# Antibody Recognition of a DUF503 Protein

The target was a DUF503 domain-containing protein from Thermanaerovibrio. Its site was a largely helical surface, with a few loop residues, that mixed charged, polar and hydrophobic side chains. The binder was an antibody Fv. Every structure and outcome described here was predicted by computation, and none was measured.

Target sequence: MTARGWIGYLKVDLLSSSFQTLKDRRSWIRSTLDQARGKFNVSVGDLSPDGAVTRVTLCFALAGSSSSDVEGRLGSLRSLVSRMAEDHGLEVLDFWEEVLCDDDI

Starting Fv: VH: EVQLEQSGAELMKPGASVKISCKATGYTLSKYFIEWIKQRPGHSLEWIGEIFPKYNYIYYNEKVKGKVTFTADASSNTAYMQLSSLTSEDSAVYYCARPTGLDSYWGQGTTLTVSS VL: DIELTQSPATLSVTPGDSVSLSCRASQSVSKNLHWYQQKSHESPRLLIKYASTLESGIPSRFSGSGSGTDFTLSINSVETEDFGVYFCQQHFYYPSTFGGGTKLDIK

Predicted structure:
């Protein structure tokens, strides 16, 4: 019997009231993605639209050997992202989350 | 191998300040959170807060507001916690640790005794 | 702050017994509940992360279950090296908090 692998994905859309430049946006994104990796061992992506200083879209992916580990890490990751947003004047517009096992792919 | 090594035991008088160190080996400390935990004799563990050194992102538990200061030094791969205005309530073992979402590593603990 | 209530406070057992330790959260922490063992004069050791995931190097006689507010650490066939104090921890909400502990004594 083959052991089951689990995959977690989180996508977040944010709106900033505080960024003045694309450099501000890039700095916040880099810090947030680095902190997520520094706490949860996740793969990260910046999906933010070109030229839109106030809009941020991030994605995160992780693999694990149990649904409990994957679900727990995604929940903690949502909490971190929400905290980073609050601390820096961003509003979370939406979270989209998916947990899949080998059988779903 | 990953290790967190803390500074030695401290005997302090009320009103003084102390700085506890936590040196990381086997990885780059500034790229990861370090948490600090207090354990008074006969009490449970109390989470003090965390620091992400690369960006100096710090969260303090409200219960320790004004008591502690976190810093880190990338060149020595060492995190620090300073406690100020010491009282007998600060007598405890203090741990540094990496977050549970990663492989778990704890320092050996630093015993602080504050006596008049 | 999330309060974690552990019961019982102390549990005395004979090696070979199976035991369950309870941790109850004051509000849902989803699966963000971790279990530690602490022996006298030692740092805590992580046993179970995220409610039910066994940490690398921990014997399979340890297991965890639960989600939301009610969590259980189980030890199947307790060995003499298992006595000590067991703590639960949540980090779903800031600040992270720990339970008061359950002391596992050998009769």
């Amino acid at each position: 019997m083959t052991a089951r692998g689990w995959i977690g994905y989180l996508k977040v859309d944010l709106l900033s009231s505080s960024f003045q430049t694309l450099k501000d946006r890039r700095s916040w994104i880099r810090s947030t993605l680095d902190q997520a990796r520094g706490k949860f061992n996740v793969s990260v992506g910046d999906l933010s639209p070109d030229g839109a200083v106030t809009r941020v879209t991030l994605c995160f992916a992780l693999a694990g050997s149990s649904s409990s580990d994957v679900e727990g890490r995604l929940g903690s990751l949502r909490s971190l992202v929400s905290r980073m947003a609050e601390d820096h004047g961003l509003e979370v517009l939406d979270f989209w989350e998916e947990v899949l096992c080998d059988d779903d792919i | 191998e990953v290790q967190l090594e803390q500074s030695g035991a401290e005997l302090m008088k009320p009103g003084a300040s102390v700085k506890i160190s936590c040196k990381a080996t086997g990885y780059t400390l500034s790229k990861y959170f370090i948490e600090w935990i207090k354990q008074r004799p006969g009490h449970s563990l109390e989470w003090i807060g965390e620091i992400f050194p690369k960006y100096n992102y710090i969260y303090y538990n409200e219960k320790v507001k004004g008591k502690v200061t976190f810093t880190a030094d990338a060149s020595s791969n060492t995190a620090y916690m300073q406690l100020s205005s010491l009282t007998s309530e600060d007598s405890a073992v203090y741990y540094c640790a990496r977050p549970t979402g990663l492989d778990s590593y704890w320092g050996q603990g630093t015993t602080l005794t504050v006596s008049s | 702050d999330i309060e974690l209530t552990q019961s019982p406070a102390t549990l005395s057992v004979t090696p070979g017994d199976s035991v369950s330790l309870s941790c109850r959260a004051s509000q849902s922490v989803s699966k963000n509940l971790h279990w530690y063992q602490q022996k006298s004069h030692e740092s805590p050791r992580l046993l179970i992360k995220y409610a039910s995931t066994l940490e690398s190097g921990i014997p399979s006689r340890f297991s965890g279950s639960g989600s939301g507010t009610d969590f259980t650490l189980s030890i199947n066939s307790v060995e003499t090296e298992d006595f000590g104090v067991y703590f639960c921890q949540q980090h779903f909400y800031y600040p992270s908090t720990f339970g008061g502990g359950t002391k596992l004594d050998i009769k």

The prefixes H: and L: mark the antibody's heavy and light chains, each numbered sequentially; unprefixed residues belong to the target. Each variant was made from, and compared with, the best design so far, called the baseline.

## L:Y50L

With L:Y50L in CDR-L2, the modelled interface deteriorated sharply. The tyrosine had rested against Asp69, Gly72 and Arg73, with a backbone hydrogen bond to Ser68. The variant could not be placed reliably, perhaps because leucine cannot cover the surface that a flat ring does.

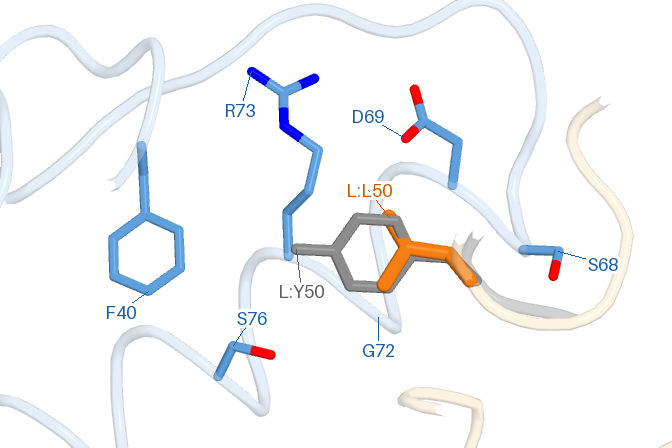
L:Y50L near Ser68, Asp69, Gly72 and Arg73, with the old side chain gray, the new one orange and target residues blue. Only one of the repeated predictions is pictured each time, with dashes for its possible hydrogen bonds; the description keeps to bonds found in a majority of the models.

## H:Y55H

The CDR-H2 edit H:Y55H left predicted binding about the same and was not kept. Like tyrosine, histidine lay against Ser31 and Asp34 and hydrogen-bonded to Asp34. Either polar ring appeared to serve.

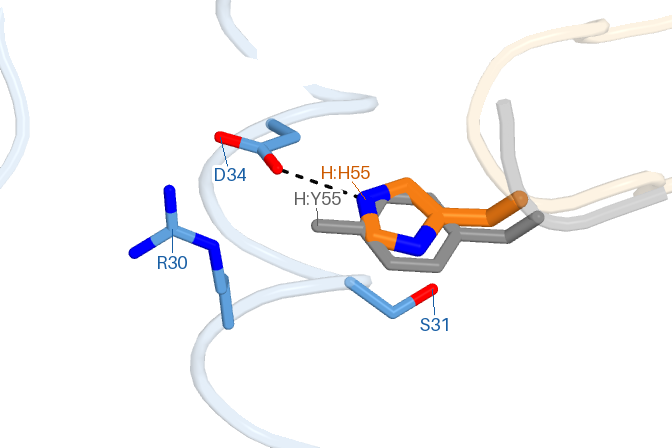
H:Y55H beside Arg30, Ser31 and Asp34.

## H:F52N

The modelled interface improved with H:F52N in CDR-H2, and this variant became the baseline. Phenylalanine had touched Asp34 and Gln35, whereas asparagine touched only Gln35. A small amide may have suited these polar neighbours better and let nearby rings settle.

New contacts joined H:Tyr55 to Gln35, H:Tyr57 to Asp87 and L:Tyr94 to Ser79. Meanwhile, H:Tyr32 lost Gly38, H:Tyr57 lost Gln35 and L:Thr53 lost Asp69.

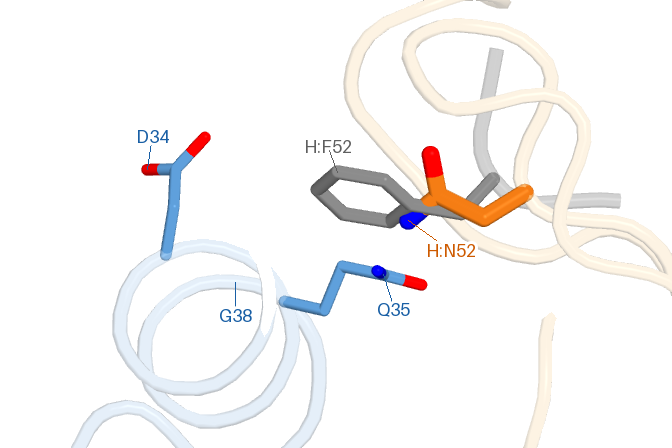
H:F52N beside Asp34, Gln35 and Gly38.

## L:Y94Q

L:Y94Q, in CDR-L3, was predicted to weaken binding greatly. Tyrosine had lain against Ser79 and Arg83, and no dependable binding geometry emerged without it. Glutamine can still form hydrogen bonds, so the ring's shape or reach probably mattered.

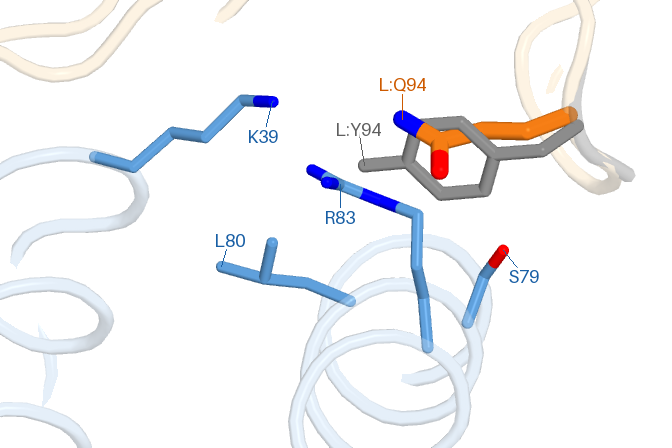
L:Y94Q superimposed on the baseline pose, near Lys39, Ser79, Leu80 and Arg83.

## H:K54D and L:Y94R

When H:K54D in CDR-H2 was paired with L:Y94R, the modelled interface deteriorated severely, leaving the Fv's position uncertain. The first edit replaced the salt-bridge partner of Asp34 with a like charge. The second put a positive side chain where a ring had met Ser79 and Arg83. Either could have caused repulsion, but this variant could not separate them.

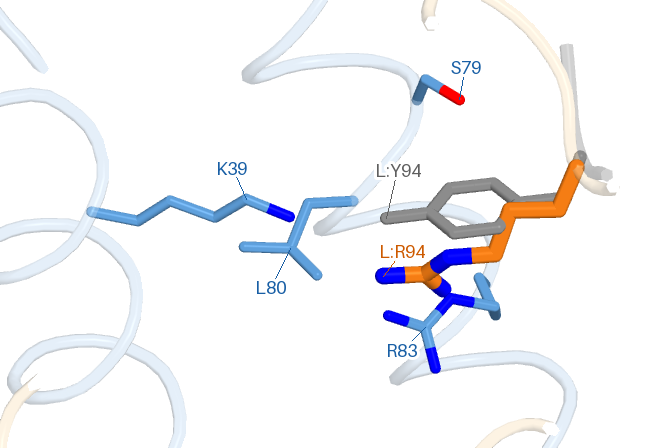
L:Y94R laid onto the baseline pose, with Lys39, Ser79, Leu80 and Arg83.

## H:E50Y

Predicted binding was much weaker after H:E50Y in CDR-H2. The glutamate had formed a salt bridge with Lys39, which a bulky, neutral tyrosine could not reproduce. No convincing complex was obtained, plausibly because the lysine had lost its countercharge or been crowded.

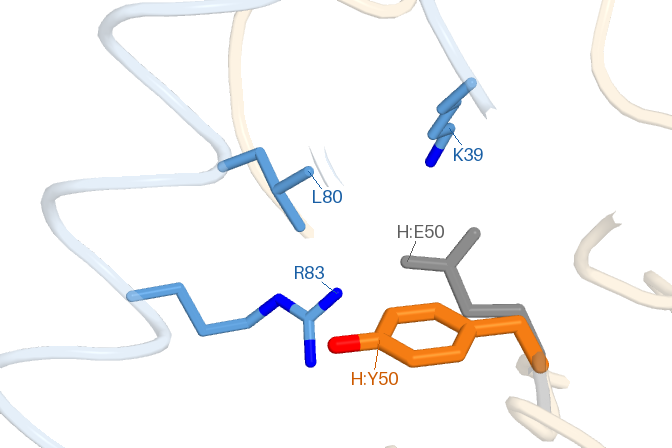
H:E50Y overlaid on the baseline pose, near Lys39, Leu80 and Arg83.

## L:Y94H

L:Y94H caused a large deterioration in the modelled interface. Tyrosine's packing against Ser79 and Arg83 gave way to an arrangement too uncertain to interpret. Aromaticity alone seemed insufficient here, histidine being shorter and more polar.

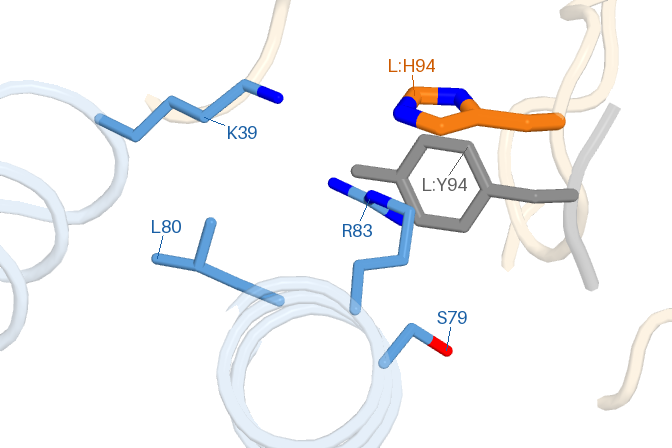
L:Y94H among Lys39, Ser79, Leu80 and Arg83.

## H:N52R and L:F92Y

Together, H:N52R and the CDR-L3 edit L:F92Y were predicted to weaken binding drastically. The asparagine had contacted Gln35, while the phenylalanine had lain on Gly75 and bonded through its backbone to Ser79. Both replacements added bulk, but without a trustworthy structure or separate variants, neither could be blamed.

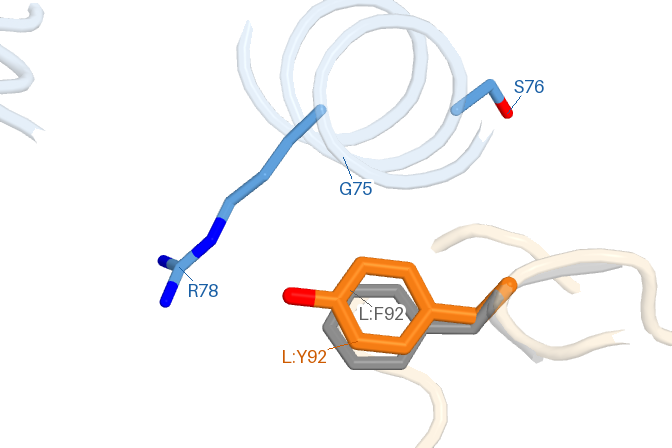
L:F92Y placed on the baseline pose, near Gly75, Ser76 and Arg78.

## H:N52S

The modelled interface deteriorated steeply with H:N52S. Asparagine had reached Gln35, whereas the serine variant found no well-defined fit. Serine is also small and polar, but may have been too short to fill the space.

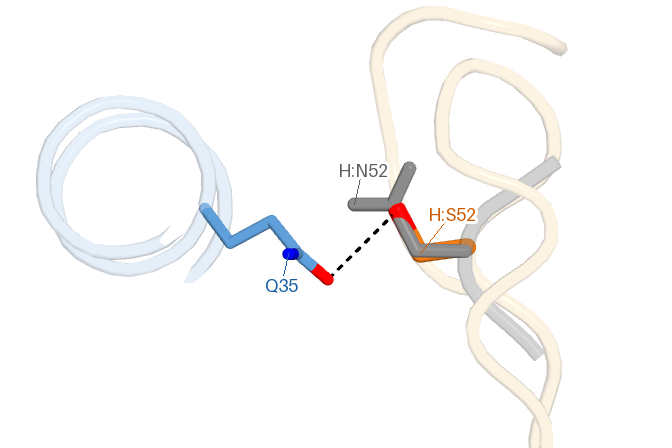
H:N52S next to Gln35.

## H:Y55G

H:Y55G was predicted to weaken binding by a wide margin. Tyrosine had covered Ser31, Asp34 and Gln35 and hydrogen-bonded to Asp34; glycine made no lasting contact. The Fv shifted, parting H:Asn52 from Gln35 and costing H:Tyr57 its packing on Met84 and hydrogen bond to Asp87. The ring therefore seemed to brace its neighbours as well.

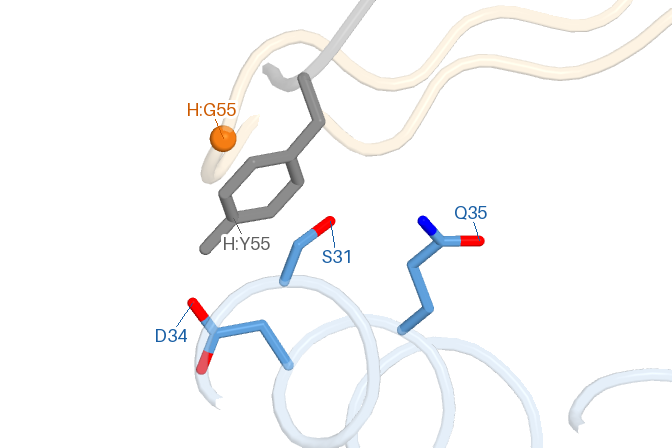
H:Y55G facing Ser31, Asp34 and Gln35.

## L:Y94R

With L:Y94R alone, the modelled interface deteriorated greatly. No reliable placement remained once the ring against Ser79 and Arg83 was gone, and repulsion from Arg83 or Lys39 may have contributed. This edit was enough to account for the earlier result with H:K54D, whose own effect stayed unknown.

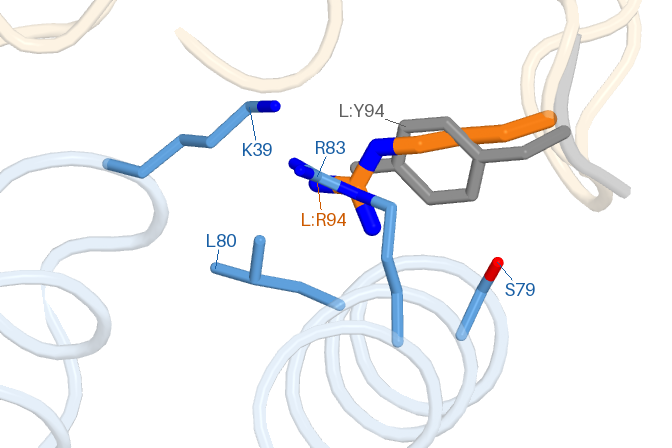
L:Y94R superimposed on the baseline pose, beside Lys39, Ser79, Leu80 and Arg83.

## L:F92L

L:F92L was predicted to strengthen binding and joined H:F52N in the baseline. Leucine preserved both the contact with Gly75 and the backbone hydrogen bond to Ser79. The gains lay elsewhere: H:Tyr32 met Gly38, H:Leu102 met Phe40, and L:Asn32 hydrogen-bonded to the backbone of Gly72. The smaller hydrophobic side chain may have let the Fv sit more snugly.

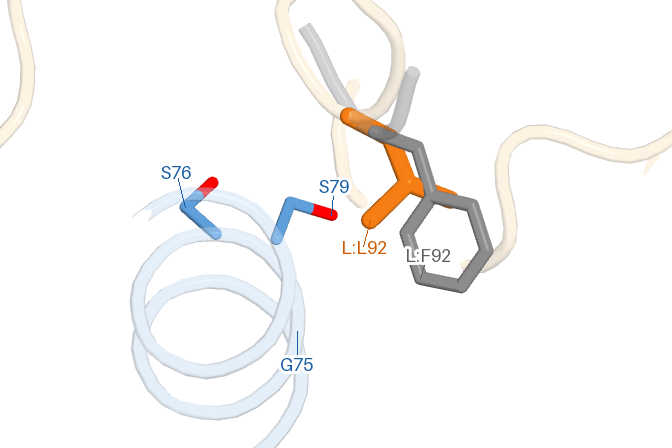
L:F92L beside Gly75, Ser76 and Ser79.

## H:N52G

A large loss of predicted binding followed H:N52G. Removing the side chain that had touched Gln35 left the complex poorly defined. As with serine, unfilled space was a plausible cause, and glycine may also have loosened the loop.

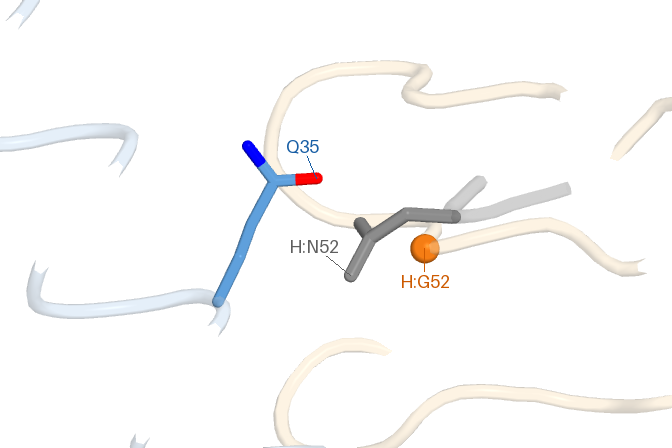
H:N52G next to Gln35.

## H:G101Y

The modelled interface neither improved nor deteriorated appreciably with H:G101Y in CDR-H3, so the baseline stood. Glycine had only grazed Lys39, Phe40 and Arg73. Tyrosine pressed against Lys39 and Phe40 and hydrogen-bonded to the backbones of Gly38 and Lys39. However, H:Leu102 lost its contact with Phe40, which may have offset those gains.

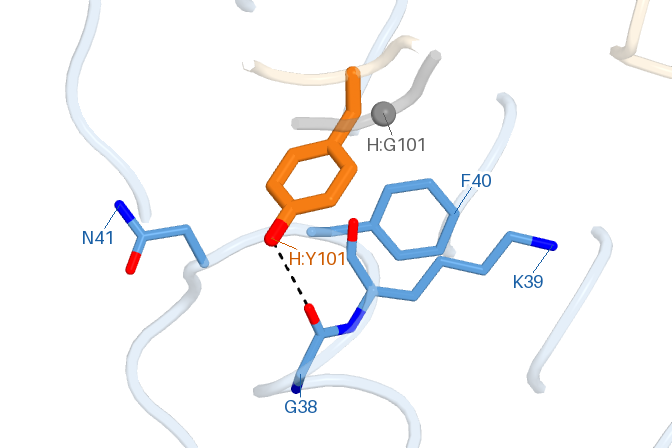
H:G101Y alongside Gly38, Lys39, Phe40 and Asn41.

## H:L102R

H:L102R, also in CDR-H3, was predicted to weaken binding and was not retained. Leucine had nestled against Lys39, Phe40 and Asn41. Arginine kept only the Asn41 packing, adding hydrogen bonds to that residue and the Gly38 backbone, while L:Thr53 regained Asp69. The new polar bonds apparently did not repay the lost hydrophobic contact.

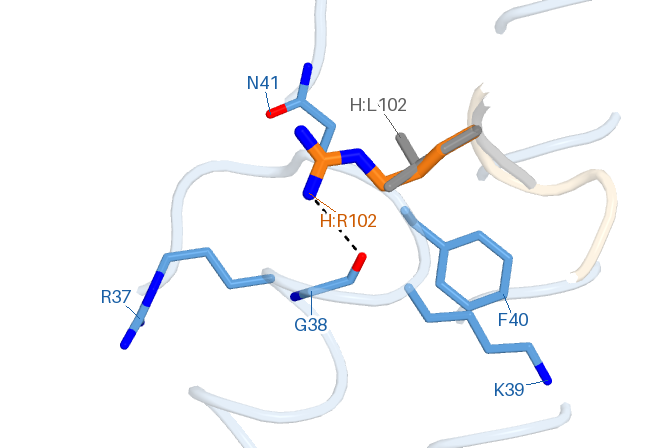
H:L102R near Gly38, Lys39, Phe40 and Asn41.

## L:K31T and L:H91Q

Combining L:K31T in CDR-L1 with L:H91Q in CDR-L3 improved the modelled interface, and both edits entered the baseline. Lysine had leaned on Ser68 and Glu71; threonine kept the Ser68 contact and hydrogen-bonded to the backbones of Ser68 and Gly72. Histidine had scarcely reached Lys39 and Ser76, whereas glutamine bonded through its own backbone to Ser76.

Further hydrogen bonds linked the backbones of H:Phe33 and Gly38, H:Tyr57 to the Met84 backbone, and L:Tyr94 to Lys39. This suggested better seating across both chains, although neither edit could be credited separately.

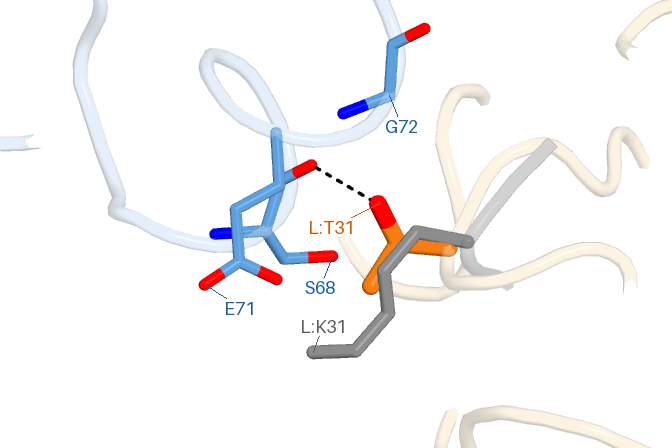
L:K31T beside Ser68, Glu71 and Gly72.

## The resulting design

The best design carried H:F52N, L:K31T, L:H91Q and L:F92L. Its interface was modelled with confidence and was greatly improved over the start.

Final Fv: VH: EVQLEQSGAELMKPGASVKISCKATGYTLSKYFIEWIKQRPGHSLEWIGEINPKYNYIYYNEKVKGKVTFTADASSNTAYMQLSSLTSEDSAVYYCARPTGLDSYWGQGTTLTVSS VL: DIELTQSPATLSVTPGDSVSLSCRASQSVSTNLHWYQQKSHESPRLLIKYASTLESGIPSRFSGSGSGTDFTLSINSVETEDFGVYFCQQQLYYPSTFGGGTKLDIK

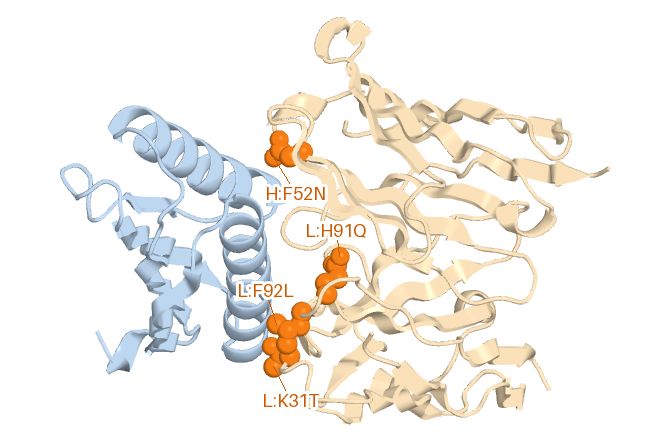
The whole final complex, with the target pale blue, the binder pale orange and the side chains that differ from the start as orange spheres.

## What this target wants from a binder

The predictions favored rings at three positions: L:Tyr50 against Asp69, Gly72 and Arg73; L:Tyr94 among Lys39, Ser79, Leu80 and Arg83; and H:Tyr55, or histidine, beside Ser31 and Asp34. They also favored acidic H:Glu50, which finally paired with both Lys39 and Arg83, and hydrophobic H:Leu102 against Lys39 and Phe40. H:Lys54 supplied a salt bridge to Asp34, though it was never edited alone.

Around these anchors, the preferred side chains were of modest size: H:Asn52 at Gln35, L:Leu92 at Gly75, and L:Thr31 with L:Gln91, as a pair, along the helix bearing Ser68 and Ser76. The models argued against shrinking H:Asn52 further, stripping the anchor rings, exchanging L:Tyr94 even for histidine, or giving up the charge of H:Glu50. Extra hydrogen bonds from CDR-H3 brought no predicted benefit when they came at the cost of leucine's packing on Phe40.